Side-chain changes in a minibinder against a bacterial Mor transcription activator domain-containing protein

The target protein: MSEYKLMKEIIDLSVSKVWDAAKLEWSLAQIYEADEPERCLCGHFPIIEICILQNNHNHNQATLGNCCVKKFIGLPSDKIFQAVKRVRKDNEKSLNAEAIIHAYRNGWINEWEYNFSIDTIRKIKLSVKQLQTRVKVNEKMLFNMRRGNQNG

The starting binder, 70 residues long: QSLDAHQLFFLLFFLIKALREGDNRAFREIYRIFREVARRNPNFPAERRLAERLLREVRRRERRERRRRQ

Co-folded model of the target and the binder:
């Protein structure tokens, strides 16, 4: 039931009328953890791990839960949420490549911070200054993953 | 975001996925496509640099696999 609803709603918002083409029109415009539960385009409630998708052709937007994005759209939102959960538990741990790319493309971190994060992604032992930099990048990620911090 | 930037973003994620799965053949097929799209779109040096780093890791894995089979 919810699968048909999601596919119909996405096709209705898309230029293409064929699911396999329509789902590829969409990119991950925002990803965040909601302060209050929200409803997925599929109708499921509550969702906390929120993906706002934007259509690249007509600029329509759709709100989906992370599970639906992973299962039906195939964007890497699940990997980004995994990284966020890991660094929330321990801010000295590395983000993953998906989260670092997302943060850079959204302007949350600059090119130097991006290159630092990629270059040190597998390093367990860092200098004091390097660890401070990692912690600051992780704090920027955690800050910007909250809904209130992305849109005023 | 242009459609070309969207394509590079997708290709990067597929490169990362192939690397995680240890699928070196898929990685190299996707990388060939990435290089062509990146060649036409020179304003994405950070993305190209990441893809090149991932390729170096694949090459290291392939060398280890060849030695192990001898």
């Amino acid at each position: 039931m919810s699968e048909y609803k999601l596919m119909k709603e996405i096709i209705d918002l898309s230029v293409s009328k064929v699911w396999d083409a329509a789902k590829l029109e969409w990119s991950l415009a925002q990803i965040y953890e909601a302060d209050e539960p929200e409803r997925c385009l599929c109708g499921h409630f509550p969702i906390i791990e929120i993906c706002i998708l934007q259509n690249n052709h007509n600029h329509n937007q759709a709100t989906l839960g992370n599970c639906c994005v992973k299962k039906f759209i195939g964007l890497p939102s699940d990997k980004i949420f995994q990284a966020v959960k890991r660094v929330r538990k321990d801010n000295e741990k590395s983000l993953n490549a998906e989260a670092i790319i997302h943060a850079y493309r959204n302007g949350w971190i600059n090119e130097w911070e991006y290159n630092f994060s990629i270059d040190t992604i597998r390093k367990i032992k860092l200098s004091v200054k390097q660890l401070q930099t990692r912690v600051k990048v992780n704090e920027k990620m955690l800050f910007n993953m909250r809904r209130g911090n992305q849109n005023g | 975001q242009s459609l070309d930037a969207h394509q590079l973003f997708f290709l990067l994620f597929f490169l990362i996925k192939a690397l995680r799965e240890g699928d070196n053949r898929a990685f190299r097929e996707i990388y060939r496509i990435f290089r062509e799209v990146a060649r036409r779109n020179p304003n994405f040096p950070a993305e190209r640099r990441l893809a090149e780093r991932l390729l170096r890791e694949v090459r290291r894995r392939e060398r280890r696999e060849r030695r192990r089979r001898q």

The site is mostly helical, with some loops alongside. Binder helix 1 lies against the target's Leu75, Pro76, Ala97, Glu98, Ile101 and Arg105, and its near end reaches Ser27, Asn56 and His57. Binder helix 3 covers the target's Ile101, Tyr104, Tyr114 and Ile118, and makes polar contacts with Glu111, Asn115 and Asp119.

All structures and binding effects here are computed estimates, and none has been measured. Each round alters the running best, and the residues being changed are always the binder's.

Round 1. Introduced into the binder, Phe13 to Lys gives a predicted affinity that is compromised. The phenylalanine in helix 1 packs against the target's Pro76, Glu98 and Ile101, while the lysine variant has no reliable pose. A charge probably suits this largely nonpolar spot poorly, even with Glu98 nearby.

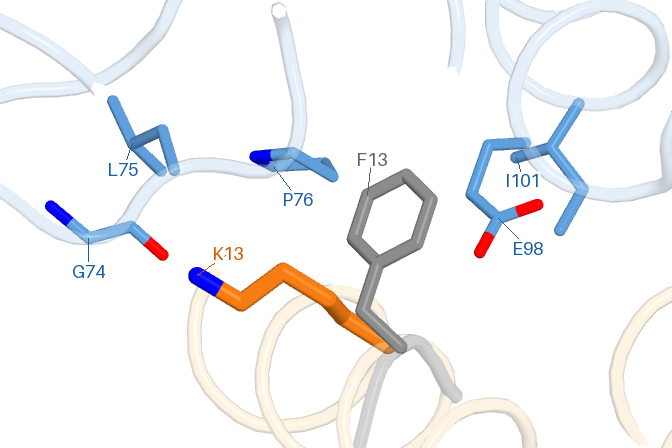
Phe13 to Lys, laid onto the earlier pose near target Pro76, Glu98 and Ile101, with the old side chain gray, the new one orange and target residues blue. Each close-up shows one of several predicted models, with close polar atoms joined by dashes; the discussion ignores those that don't recur across predictions.

Round 2. So here's the deal with the His6 to Phe variant: it is predicted to bind worse. His6 rests on the target's Ser27 and Asn56, and with phenylalanine the model cannot place the binder confidently. A larger ring may be awkward at this polar edge.

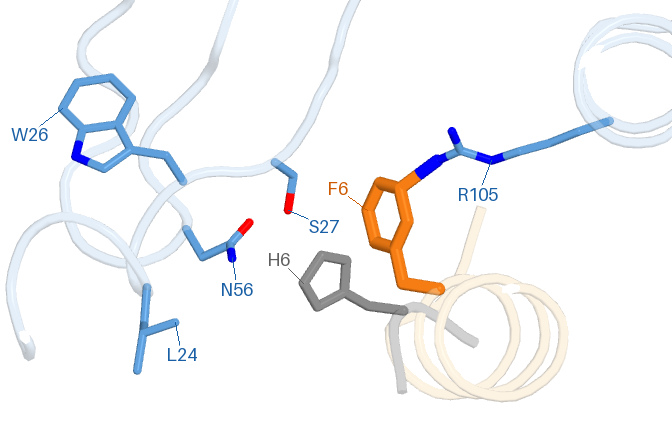
His6 to Phe, with target Trp26, Ser27 and Asn56.

Round 3. In the presence of Phe13 to Tyr, Leu50 to Val and Arg53 to Val, modelled binding appears diminished. Besides Phe13, this disturbs two helix 3 contacts: Leu50 on the target's Ile101 and Ile118, and Arg53, which hydrogen-bonds to the Ile118 backbone and pairs with Asp119. Valine is shorter than both and cannot form a salt bridge, but no dependable pose emerges and the blame can't be divided.

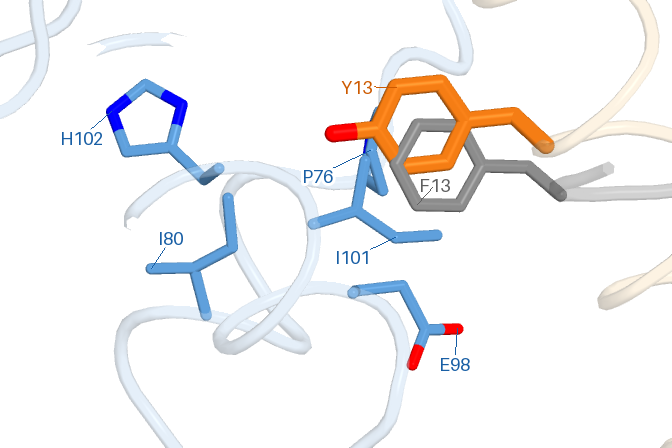
Phe13 to Tyr, with target Pro76, Glu98, Ile101 and His102.

Round 4. If you make Ile16 to Leu in this binder, predicted binding goes up. Both side chains sit on the target's Ala97 and Glu98, so the contacts alone don't explain the gain. Leucine branches farther from the backbone and favors helices more, which may help. This variant becomes the running best.

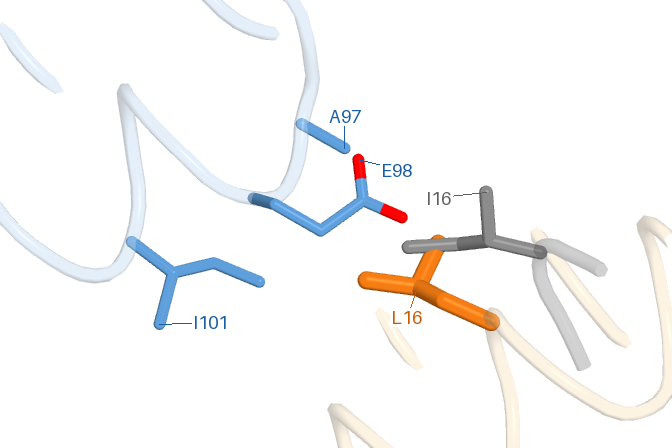
Ile16 to Leu, with target Ala97, Glu98 and Ile101.

Round 5. Carrying Leu16 to Trp, the binder is expected to bind far worse than the running best. Leucine's fit against the target's Ala97 and Glu98 gives way to an uncertain pose. The indole ring is probably too big to lie between the binder and that target helix.

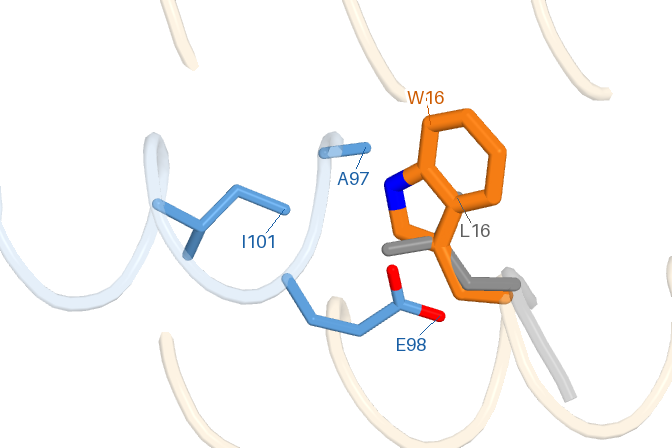
Leu16 to Trp, with target Ala97, Glu98 and Ile101.

Round 6. The binder with Lys17 to His should, by prediction, bind about as avidly as the running best. Neither residue keeps up a contact with the target, although this position is next to Leu16 in helix 1. Lys17 stays.

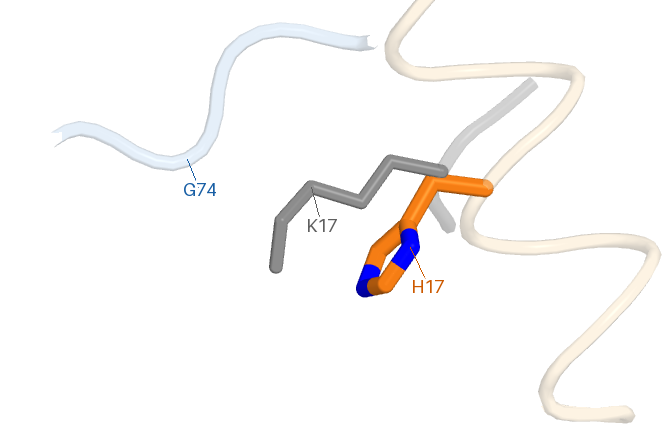
Lys17 to His, with target Gly74.

Round 7. Introduced together, Leu16 to Ile, Arg40 to Asp and Glu47 to Ile give a computed affinity that is roughly conserved. Ile16 only grazes the target's Ala97, Glu98 and Ile101, and position 40 in helix 2 stays out of contact. Ile47 packs against the target's Tyr104 and Tyr114, which glutamate merely brushed, while binder Arg49 loses its hydrogen bond to Asn115. Gains and losses may cancel, and nothing is carried forward.

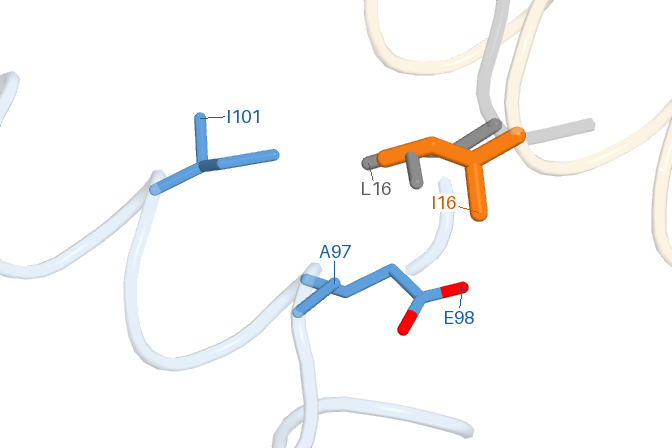
Leu16 to Ile, with target Ala97, Glu98 and Ile101.

Round 8. So here's the deal with Phe10 to Gln, Leu12 to Tyr and Glu47 to Ser: predicted binding is much worse. Phe10 normally covers the target's Leu75 and Leu12 covers Ile101, whereas Glu47 has little contact to lose. Making one nonpolar contact polar and enlarging the other could each hurt, but without a trustworthy pose I can't separate them.

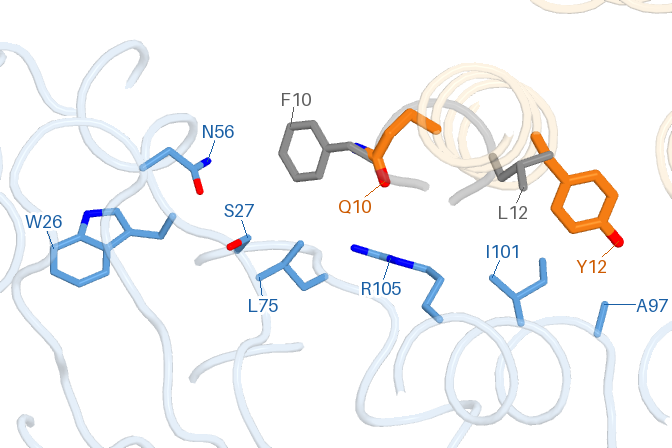
Phe10 to Gln and Leu12 to Tyr, with target Leu75, Ala97, Ile101 and Arg105.

Round 9. In the presence of Phe13 to Ile, modelled binding appears essentially unaffected. Isoleucine keeps the contact with the target's Pro76 but loses Glu98. Meanwhile binder Phe9 picks up Pro76, and binder Gln1 hydrogen-bonds to Arg105. Set beside lysine, this suggests that nonpolar character matters more here than the ring. Phe13 is retained.

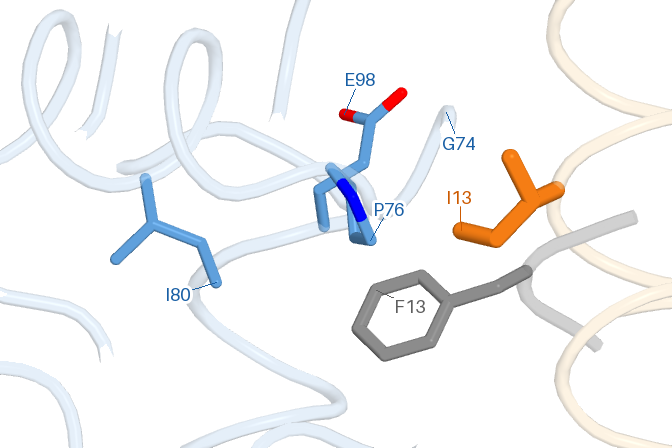
Phe13 to Ile, with target Pro76, Ile80 and Glu98.

Round 10. If you make Leu50 to Glu, predicted binding drops steeply. The leucine lies across the target's Ile101 and Ile118, and the glutamate variant finds no convincing placement. The likely cost is burying a carboxylate against two side chains that cannot hydrogen-bond to it.

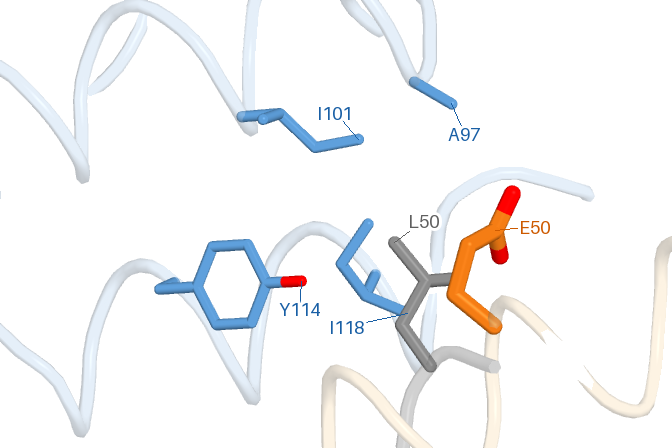
Leu50 to Glu, with target Ile101, Tyr114 and Ile118.

Round 11. Carrying Phe13 to Glu, Leu16 to Phe and Glu47 to Asp, the binder is predicted to bind far worse than the running best. Its pose is unresolved. An acid replaces the ring that packed on the target's Pro76 and Glu98, and a ring replaces the leucine on Ala97. Charge repulsion and crowding are both plausible, though no change is isolated.

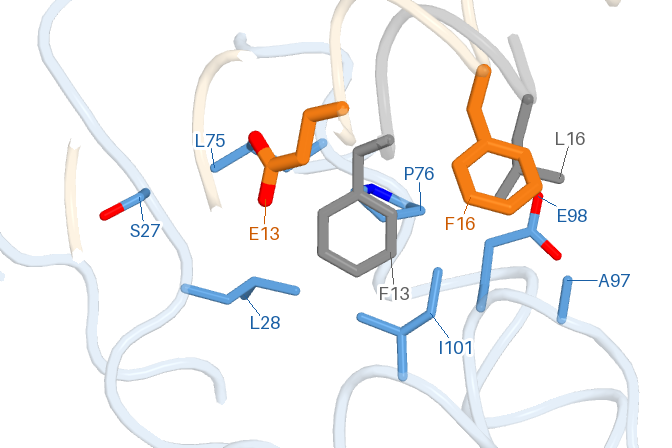
Phe13 to Glu and Leu16 to Phe, with target Pro76, Ala97, Glu98 and Ile101.

Round 12. The binder with Leu16 to Met is expected to bind less avidly than the running best. Methionine holds on to the target's Glu98 but leaves Ala97. Binder Leu12 also comes off Ile101, while binder Glu47 and Leu50 gain contacts with Ile101 and Ala97 respectively. Position 16 seems to care about shape as well as greasiness.

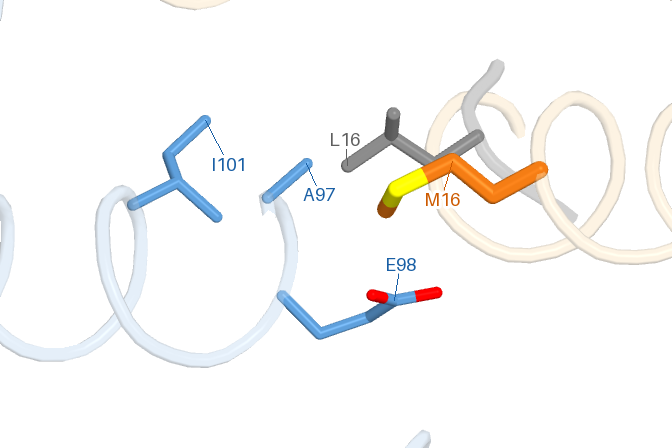
Leu16 to Met, with target Ala97, Glu98 and Ile101.

Round 13. Introduced into the binder, Ala46 to Glu gives a predicted affinity that is severely compromised. Ala46 tucks against the target's Tyr104 and Tyr114, with its backbone hydrogen-bonded to Tyr114. The variant has no secure pose, probably because so close an approach leaves little room for a long acidic side chain, especially near the target's Glu111.

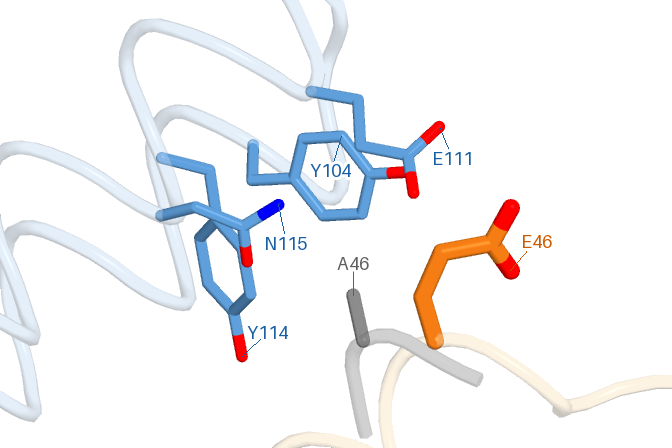
Ala46 to Glu, with target Tyr104, Glu111, Tyr114 and Asn115.

Round 14. So here's the deal with Phe10 to Met, Leu16 to Phe and Arg53 to Glu: computed binding is far weaker. The changes take the ring off the target's Leu75, add bulk at Ala97, and swap the salt-bridge partner of Asp119 for a like charge. Any of them could contribute, and the model offers no firm pose to judge from.

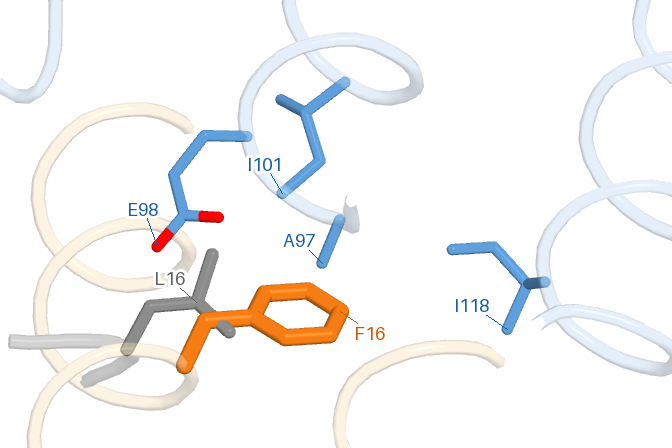
Leu16 to Phe, with target Ala97, Glu98, Ile101 and Ile118.

Round 15. In the presence of His6 to Tyr, predicted binding appears diminished. In the running best, His6 just skims the target's Arg105. Tyrosine packs against Trp26, Ser27 and Asn56 and hydrogen-bonds to the backbone of Leu24 and Trp26. Those added contacts don't explain the decline, but phenylalanine also lost ground here, so bigger rings seem unhelpful.

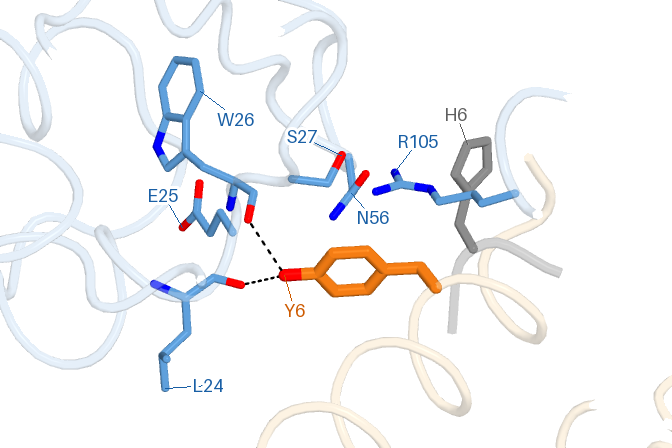
His6 to Tyr, with target Leu24, Trp26, Ser27 and Asn56.

Round 16. If you make Phe10 to His, Phe13 to His and Leu16 to Tyr, modelled binding falls sharply. The old residues form a nonpolar stripe along helix 1, over the target's Leu75, Pro76, Ala97 and Glu98. With more polar rings at all three, the pose becomes uncertain, perhaps through both lost hydrophobic packing and crowding at position 16.

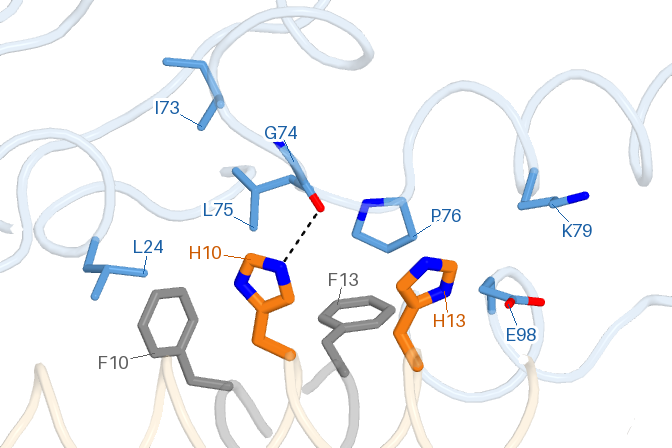
Phe13 to His and Phe10 to His, with target Leu75, Pro76 and Glu98.

Round 17. Carrying Glu47 to Leu, the binder is predicted to bind far better than the running best. Glutamate hardly reaches the target's Tyr104 and Tyr114, whereas leucine packs onto Tyr104. Binder Phe9 joins it on that ring as Ala46 moves off. Covering an aromatic ring with hydrocarbon in place of a charge probably explains the gain, and isoleucine also packed here in round 7. Leu47 is kept.

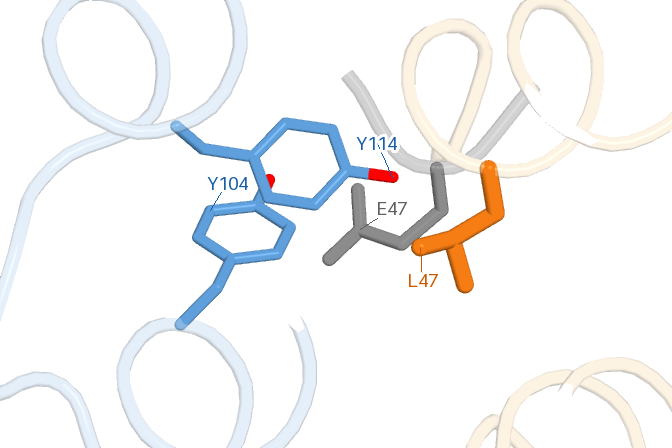
Glu47 to Leu, with target Tyr104 and Tyr114.

Round 18. The binder with His6 to Ser, Phe44 to Leu and Ala46 to Gly is expected to bind more avidly than the running best. Ser6 gives up histidine's current contacts with the target's Ser27 and Asn56 and its hydrogen bond to the Leu24 backbone, only brushing Leu24 and Arg105. Leu44, in a loop, reaches Tyr104, where phenylalanine had no lasting contact. Gly46 loses packing on Glu111 and Tyr114 but keeps the backbone hydrogen bond, and binder Leu47 gains Tyr114. A closer fit around the tyrosines is plausible, though no single change can take the credit. All three go forward.

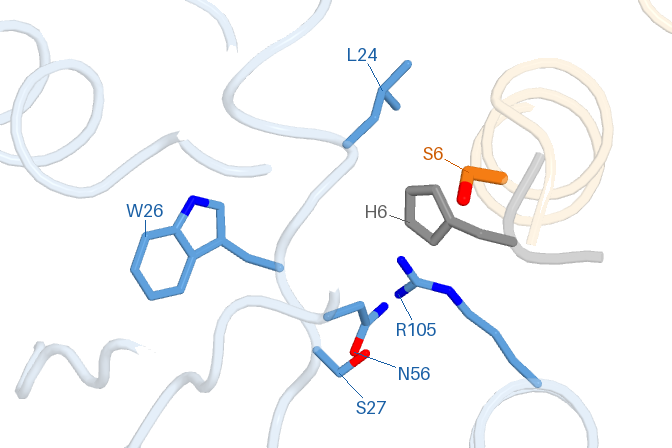
His6 to Ser, with target Leu24, Ser27, Asn56 and Arg105.

Round 19. Introduced into the binder, Arg35 to Leu gives a predicted affinity that is compromised. This helix 2 position makes no steady target contact with either side chain. Binder Phe13 loses its packing on the target's Leu75, which hints at an indirect effect, but the cause is unclear. Arg35 stays.

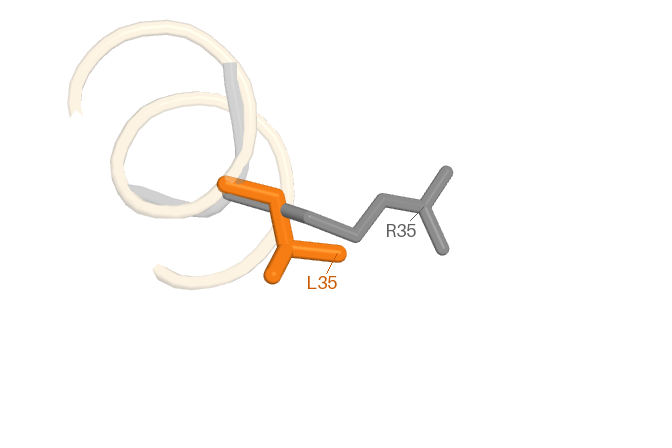
Arg35 to Leu, with the old binder laid onto the new pose and no target residue close enough to draw.

The overall best is the round 18 design, which carries His6 to Ser, Ile16 to Leu, Phe44 to Leu, Ala46 to Gly and Glu47 to Leu. It has a confidently modelled interface and is predicted to bind far better than the start.

Its sequence: QSLDASQLFFLLFFLLKALREGDNRAFREIYRIFREVARRNPNLPGLRRLAERLLREVRRRERRERRRRQ

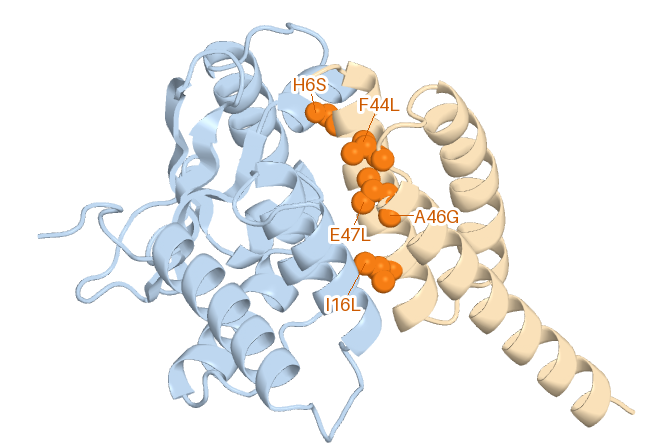
The final complex, with the target pale blue, the binder pale orange and the side chains that differ from the start as orange spheres.

So what does this target want? The predictions favor nonpolar cover over the target's Ile101 and its neighbors. In helix 1, that comes from Phe9 and Leu12 on Ile101, Phe10 on Leu75, and Phe13 between Pro76 and Ile101, where isoleucine does about as well. Leucine is the best fit tried at position 16, against Ala97 and Glu98.

On the other side, they favor Leu50 on the target's Ile101 and Ile118, and Leu47 on Tyr104 and Tyr114, the largest gain from a single change. Leu44 adds to that patch in the final model, and a small residue at 46 keeps a backbone hydrogen bond to Tyr114. Around the rim, binder Arg20 pairs with Glu98, Arg49 bonds to Asn115 and Arg53 to the Ile118 backbone, though none was tested alone.

The predictions argue against lysine at binder position 13, acids at 46 and 50, bulky rings at 6 and 16, and methionine at 16.